# A minibinder against ribosomal protein bL17

We start with a 75-residue minibinder that lays two helices against bL17, a protein of the bacterial large ribosomal subunit. Every structure and binding outcome here is a computed prediction, and none comes from an experiment.

Here is the target: MRHQKVGRKFGREKGQRRAFFKSLAAALVMHGKIKTTLPRAKSLRPYVERLVTYAKIGDKSLALRRVGAVLPKVASKKLVSVIAPKYEERKGGYTRVIKLGRRTGDAAHMAYIEFV

And here is the starting design: SMFERYFEIFNRLVDAFDRVEALPDRSGGEARERYNRMLDTLLRLLGAALRMEAIYGLIERAESIRRFGHPPPNF

Here is the predicted structure of the unmutated complex.
Amino acid sequence: MRHQKVGRKFGREKGQRRAFFKSLAAALVMHGKIKTTLPRAKSLRPYVERLVTYAKIGDKSLALRRVGAVLPKVASKKLVSVIAPKYEERKGGYTRVIKLGRRTGDAAHMAYIEFV
Amino acid sequence: SMFERYFEIFNRLVDAFDRVEALPDRSGGEARERYNRMLDTLLRLLGAALRMEAIYGLIERAESIRRFGHPPPNF
């Protein structure tokens, strides 16, 4: 039985999840800290930490092109010019996740994710 | 500040998106399409909140430089 790519239904939901993830990453860069569910914060860590690694590339023009592919212009500039220089000496571990307990209503496990 | 107000709005929109996304969808057709339109609307509002936050962040940075000679501590 051949396997095909995810159908239109799954593709649309994947696109919505990706757009939401980008919004969270942009907010984290702009504010330095955001609140979301614990699983989402854990998933966001490697995504954002990879962006910091791209932003640390010595060629600023190249760094801006790479992070600008996924982040808005203002967030990209802040990441490359302000955030990444703070971590020039660090090789990863640029963020931390702080557990906050459960949200009322649906009892979702909540967390902060923030830059170290 | 307006920067902080738009961040609060952003956080409320994230919570709304999480709650809508988590709802079980046992209906097909029109109900499912309406649900997806709601998620798309929330995504557009999230983007707008981020844009407003960025605009007011830039205004605050410019005012800090003008008044104190340096950007705010977080910029």

On the binder's first helix, F3, F7, F10, V14 and F17 cover a largely nonpolar target surface made of F20, L24, A27, H31 and I34. Binder D15, D18 and E21 form salt bridges with the target arginines R40 and R103. The second helix runs from polar contacts with target R12 and Q16, through a row of leucines, to target V74.

## Around the target helix from R12 to H31

Our first mutant is N36Y, in the binder's second helix. With the starting design as reference, predicted affinity decreases. The asparagine rests against target R12, and its backbone hydrogen-bonds to target Q16. With tyrosine, the binder cannot be placed reliably on the target. The ring may be too bulky here, but we have no contacts to confirm that.

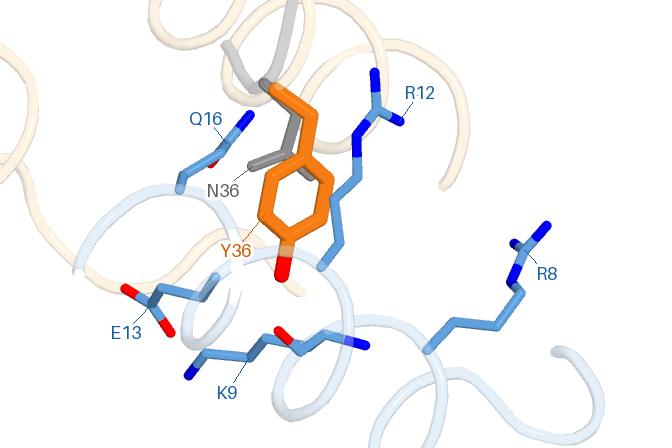
N36Y near target R12, E13 and Q16, with the old side chain in gray, the new one in orange and target residues in blue. Only one of the repeated predictions is pictured each time, with dashes for its possible hydrogen bonds; the text counts only contacts that most of the models share.

Now take P24R, in the first helix. The modelled interaction with the target benefits greatly. Proline makes no lasting contact, whereas arginine forms a salt bridge with target E13 and a hydrogen bond to Q16, though it also approaches the positive R17. Binder N36 gains a hydrogen bond to target E13, and binder R19 loses one to target T104. The new contacts may help, but so may simply removing proline, which fits poorly in most helical positions. This mutant becomes the current lead.

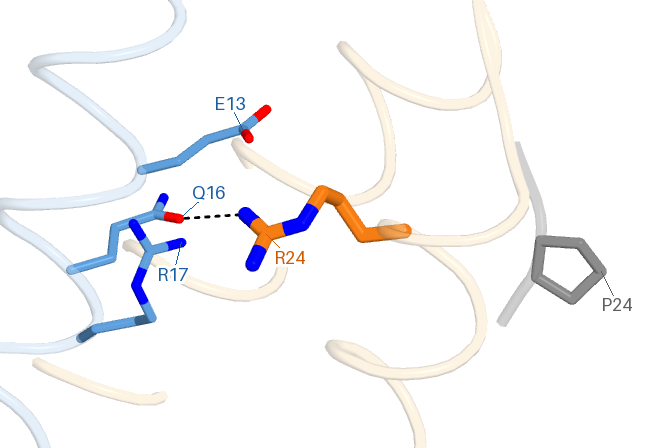
P24R with target E13, Q16 and R17, the old binder laid onto the new pose.

The L50W mutant is predicted to underperform the current lead. This second-helix leucine sits against target S23, A26 and A27. Tryptophan reaches target M30 and P72 but leaves S23, and binder A54 loses touch with target V74. The large ring plausibly disturbs how closely the helices fit, so leucine stays.

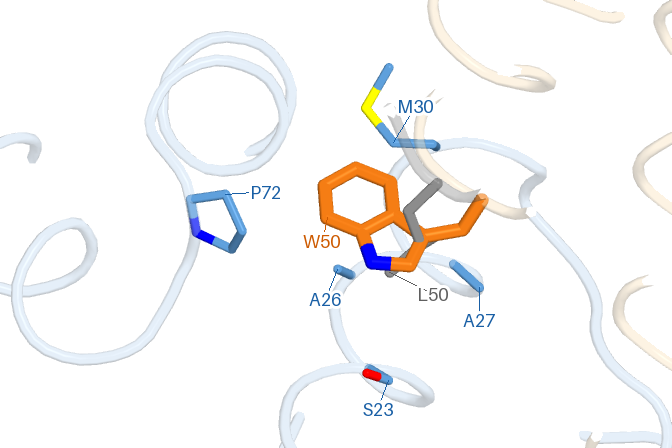
L50W with target S23, A26, A27, M30 and P72.

Introduce D40Q, also in the second helix, and you get no real shift in computed binding. Glutamine keeps the hydrogen bond to target Q16 but, being neutral, gives up the salt bridge with R12. That charge pair appears dispensable.

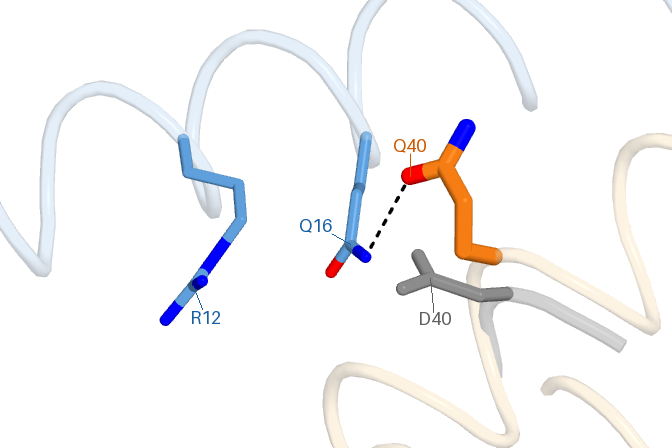
D40Q beside target R12 and Q16.

## The nonpolar middle and the H31 edge

Following F17V, predicted affinity holds at the level of the current lead. Both phenylalanine and valine reach from the first helix to target F20, which suggests that this contact does not require an aromatic ring.

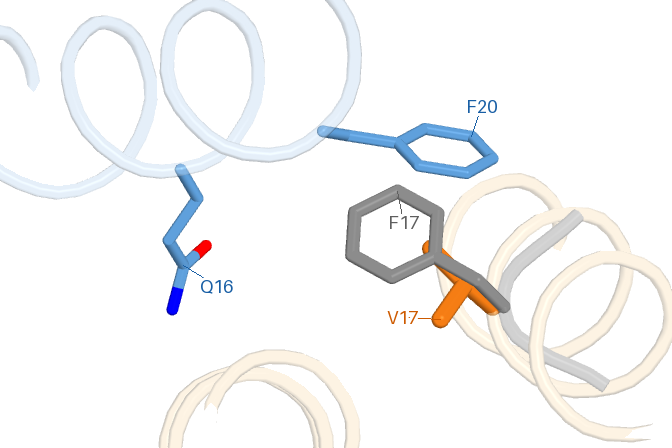
F17V with target Q16 and F20.

With L46V, on the second helix, the modelled interaction is essentially unaffected. Leucine leans on target F20, while the shorter valine only grazes S23. Other binder residues also cover F20, perhaps making this contact redundant.

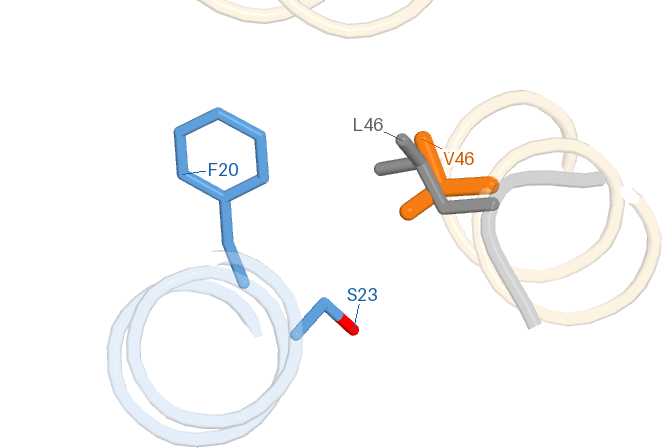
L46V near target F20 and S23.

The F7Y mutant's predicted binding parallels that of the current lead. The ring, on the first helix, still lies against target H31 and I34, and its new hydroxyl hydrogen-bonds to the backbone of target K33. That bond may only repay the cost of taking the hydroxyl out of water.

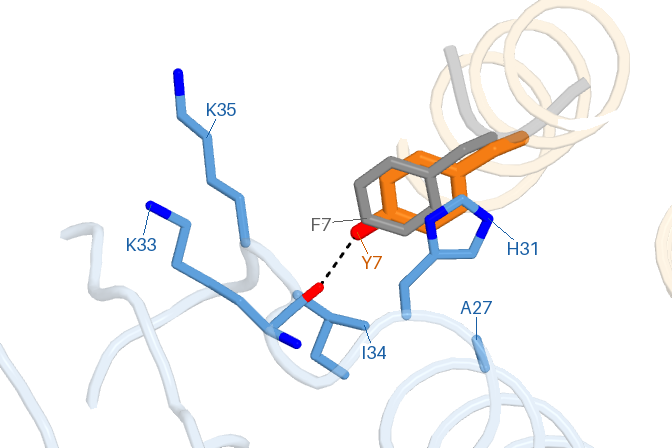
F7Y with target H31, K33 and I34.

Put in F7W instead, and expected binding again hardly moves. Tryptophan keeps both of phenylalanine's partners, reaches target A27 and hydrogen-bonds to H31. Meanwhile binder F10 comes away from target L24, so gains and losses may cancel.

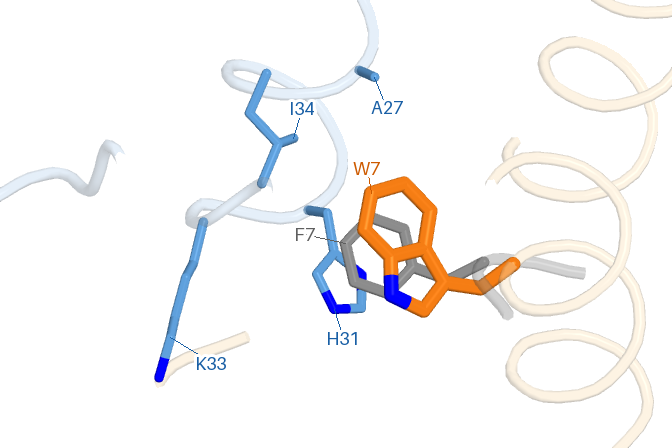
F7W with target A27, H31, K33 and I34.

Back on the second helix, after L50I, computed affinity is maintained. Of leucine's three target partners, isoleucine keeps S23 and lets go of A26 and A27. A similarly sized aliphatic side chain seems sufficient. The current lead still carries P24R alone.

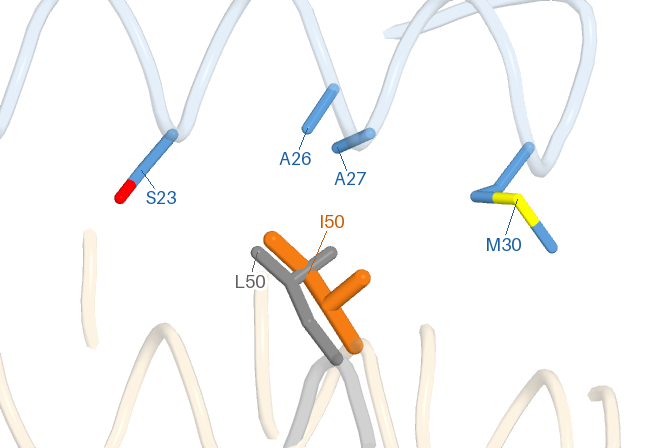
L50I with target S23, A26, A27 and M30.

## The charged patches facing the first helix

Next comes D18E, and the predicted interaction benefits. In the current lead, aspartate pairs with target R40. Glutamate, one methylene longer, pairs with target R103 instead, rests against F20 and T37, and hydrogen-bonds to T36 and the backbone of T37. Next door, binder R19 gains a hydrogen bond to the backbone of target T104 and a salt bridge with D106. Since the charge is unchanged, reach is the likely explanation. We carry D18E forward.

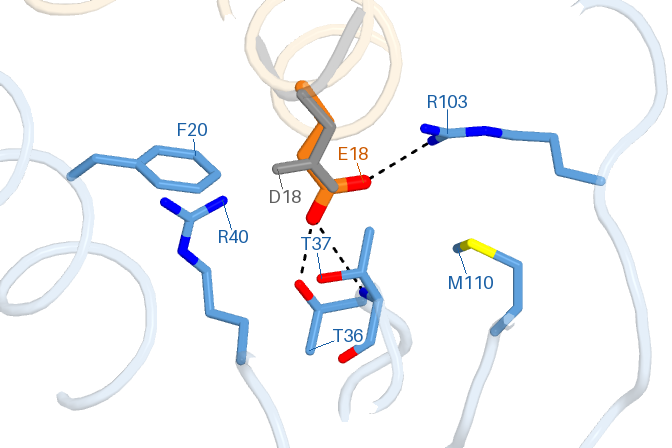
D18E among target F20, T36, T37, R40 and R103.

The R24E mutant falls short of this new lead in modelled binding. Reversing the charge earns a salt bridge with target R17, but it removes the hydrogen bond to Q16 and sets a carboxylate beside target E13. Binder N36 also loses its hydrogen bond to E13. Repulsion from that glutamate is a plausible cause, and we keep arginine.

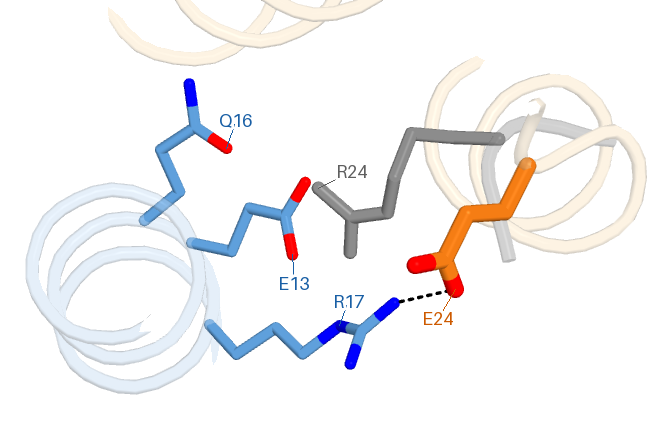
R24E with target E13, Q16 and R17.

## The V74 to K86 stretch and the rim of the interface

Introduce G57Y, in the second helix, and you get an improvement in predicted binding. Glycine has no stable partner on the target, while tyrosine settles against M30, V74 and K78. Methionine, valine and the hydrocarbon part of lysine all suit an aromatic ring, so added burial probably contributes. Binder L58 now meets target V74 too, and binder N74 hydrogen-bonds to target K86. G57Y joins the current lead.

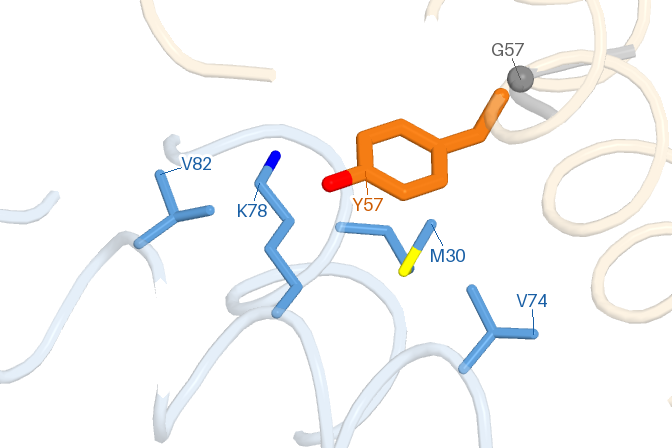
G57Y with target M30, V74, K78 and V82.

Following E21D, in the first helix, expected affinity stays about level. The shorter acid keeps the salt bridge with target R40 and adds one with R17. However, binder E18 loses its hydrogen bond to the backbone of target T37, so the polar network seems to rearrange without net benefit.

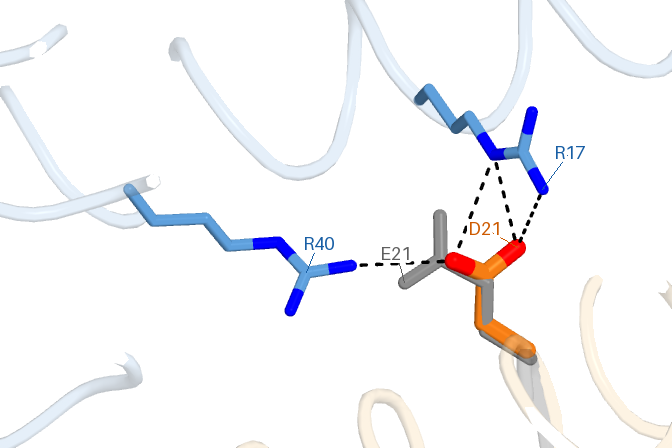
E21D with target R17 and R40.

With N74H, in the binder's C-terminal loop, the computed interaction is largely unaffected. Histidine hydrogen-bonds to target K86 just as asparagine does, and the binder's backbone bond to target K78 persists. Either polar side chain apparently serves.

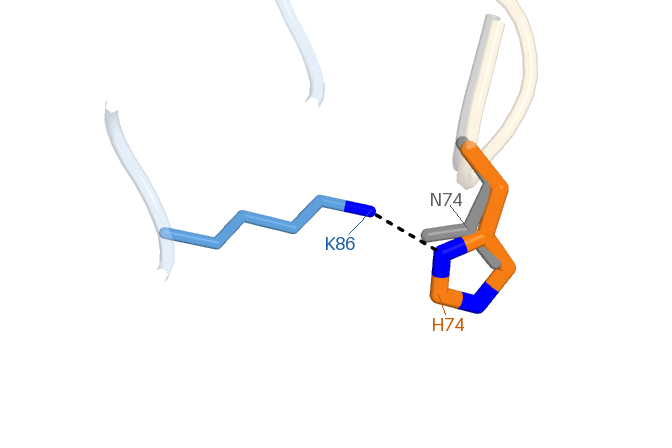
N74H beside target K86.

The F7S mutant roughly matches the current lead in predicted binding. Serine gives up target I34 but still touches H31 and hydrogen-bonds to it. Binder F3 leaves that histidine as binder F10 moves in. With three aromatic residues and serine all faring alike, binder position 7 looks permissive.

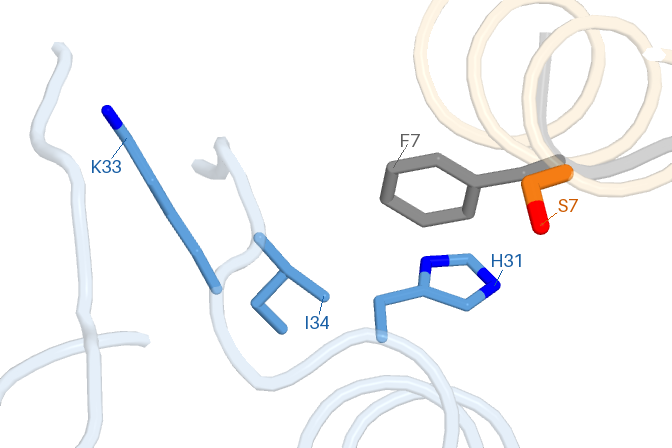
F7S with target H31, K33 and I34.

Make the replacement R24S, and you see little shift in modelled binding. Serine loses arginine's contacts with target E13 and Q16 and makes no lasting ones of its own. Nearby, binder D25 trades its unfavorable closeness to target E13 for a salt bridge with R17, and binder E18 adds one with target R40. These may compensate, or the earlier gain at this position may owe more to losing proline than to acquiring arginine.

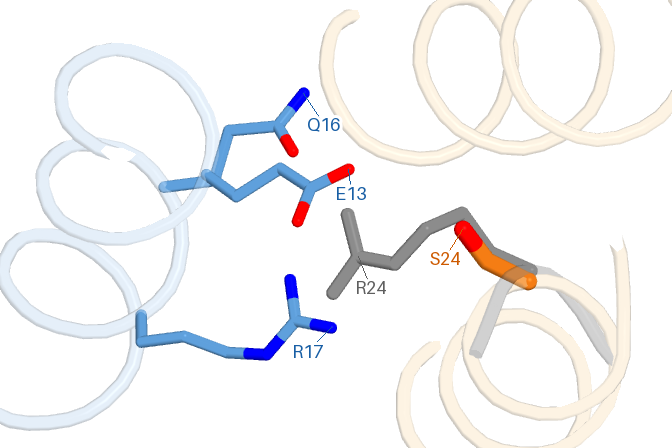
R24S with target E13, Q16 and R17.

After Y57E, predicted affinity decreases relative to the current lead. Glutamate forms a salt bridge with target K78, but the ring's packing against M30, V74 and K78 is gone. Binder N74 also loses its hydrogen bonds to target K78 and K86. We can infer that covering this patch is worth more than a single charge pair.

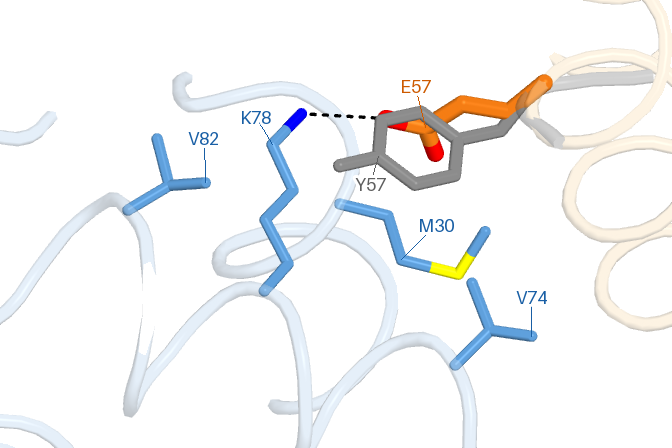
Y57E with target M30, V74, K78 and V82.

With E53A, in the second helix, the modelled interaction is about the same. In the current lead, glutamate only brushes target M30 and H31, so there is probably little to lose when alanine leaves them untouched. Binder E4 picks up a hydrogen bond to target H31. The current lead stands.

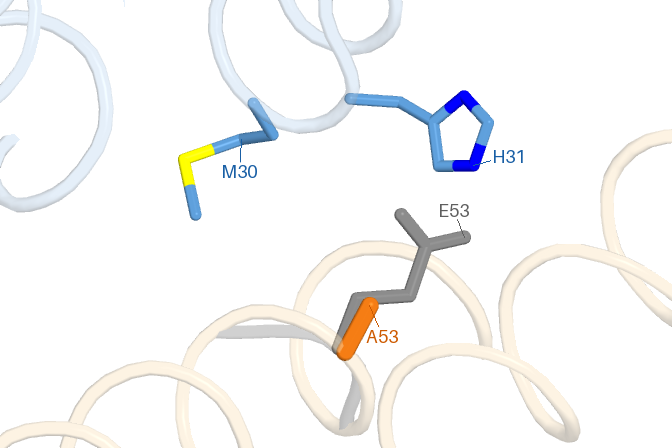
E53A near target M30 and H31.

## The interface as a whole

The best design of the series is P24R+D18E+G57Y, which is predicted to bind far better than the start and sits on the target in a confidently modelled arrangement.

Here is its sequence: SMFERYFEIFNRLVDAFERVEALRDRSGGEARERYNRMLDTLLRLLGAALRMEAIYYLIERAESIRRFGHPPPNF

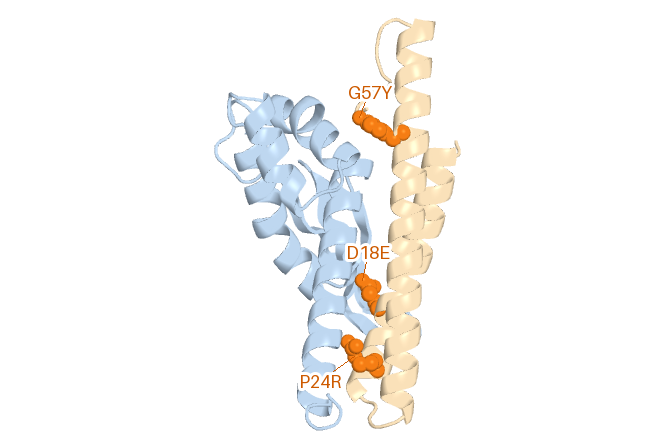
The whole final complex, with the target in pale blue, the binder in pale orange and the side chains of P24R+D18E+G57Y as orange spheres.

So what does bL17 want from a binder? The predictions favor a nonpolar center, with binder F10, V14, L43 and L50 covering the target helix around F20 to A27. Of those four, only position 50 is varied here, and it suits leucine or isoleucine. Binder positions 17 and 46 each accept valine, and positions 7, 21, 40, 53 and 74 tolerate the single replacements we have seen.

Around that center, three binder positions stand out in the predictions. Position 18 favors glutamate, an acid long enough to reach target T36, T37 and R103. Position 57 favors tyrosine, whose ring covers target M30, V74 and K78. Position 24 favors arginine over proline, with serine doing about as well as arginine. The same predictions argue against glutamate at binder position 24 or 57, tryptophan at 50 and tyrosine at 36.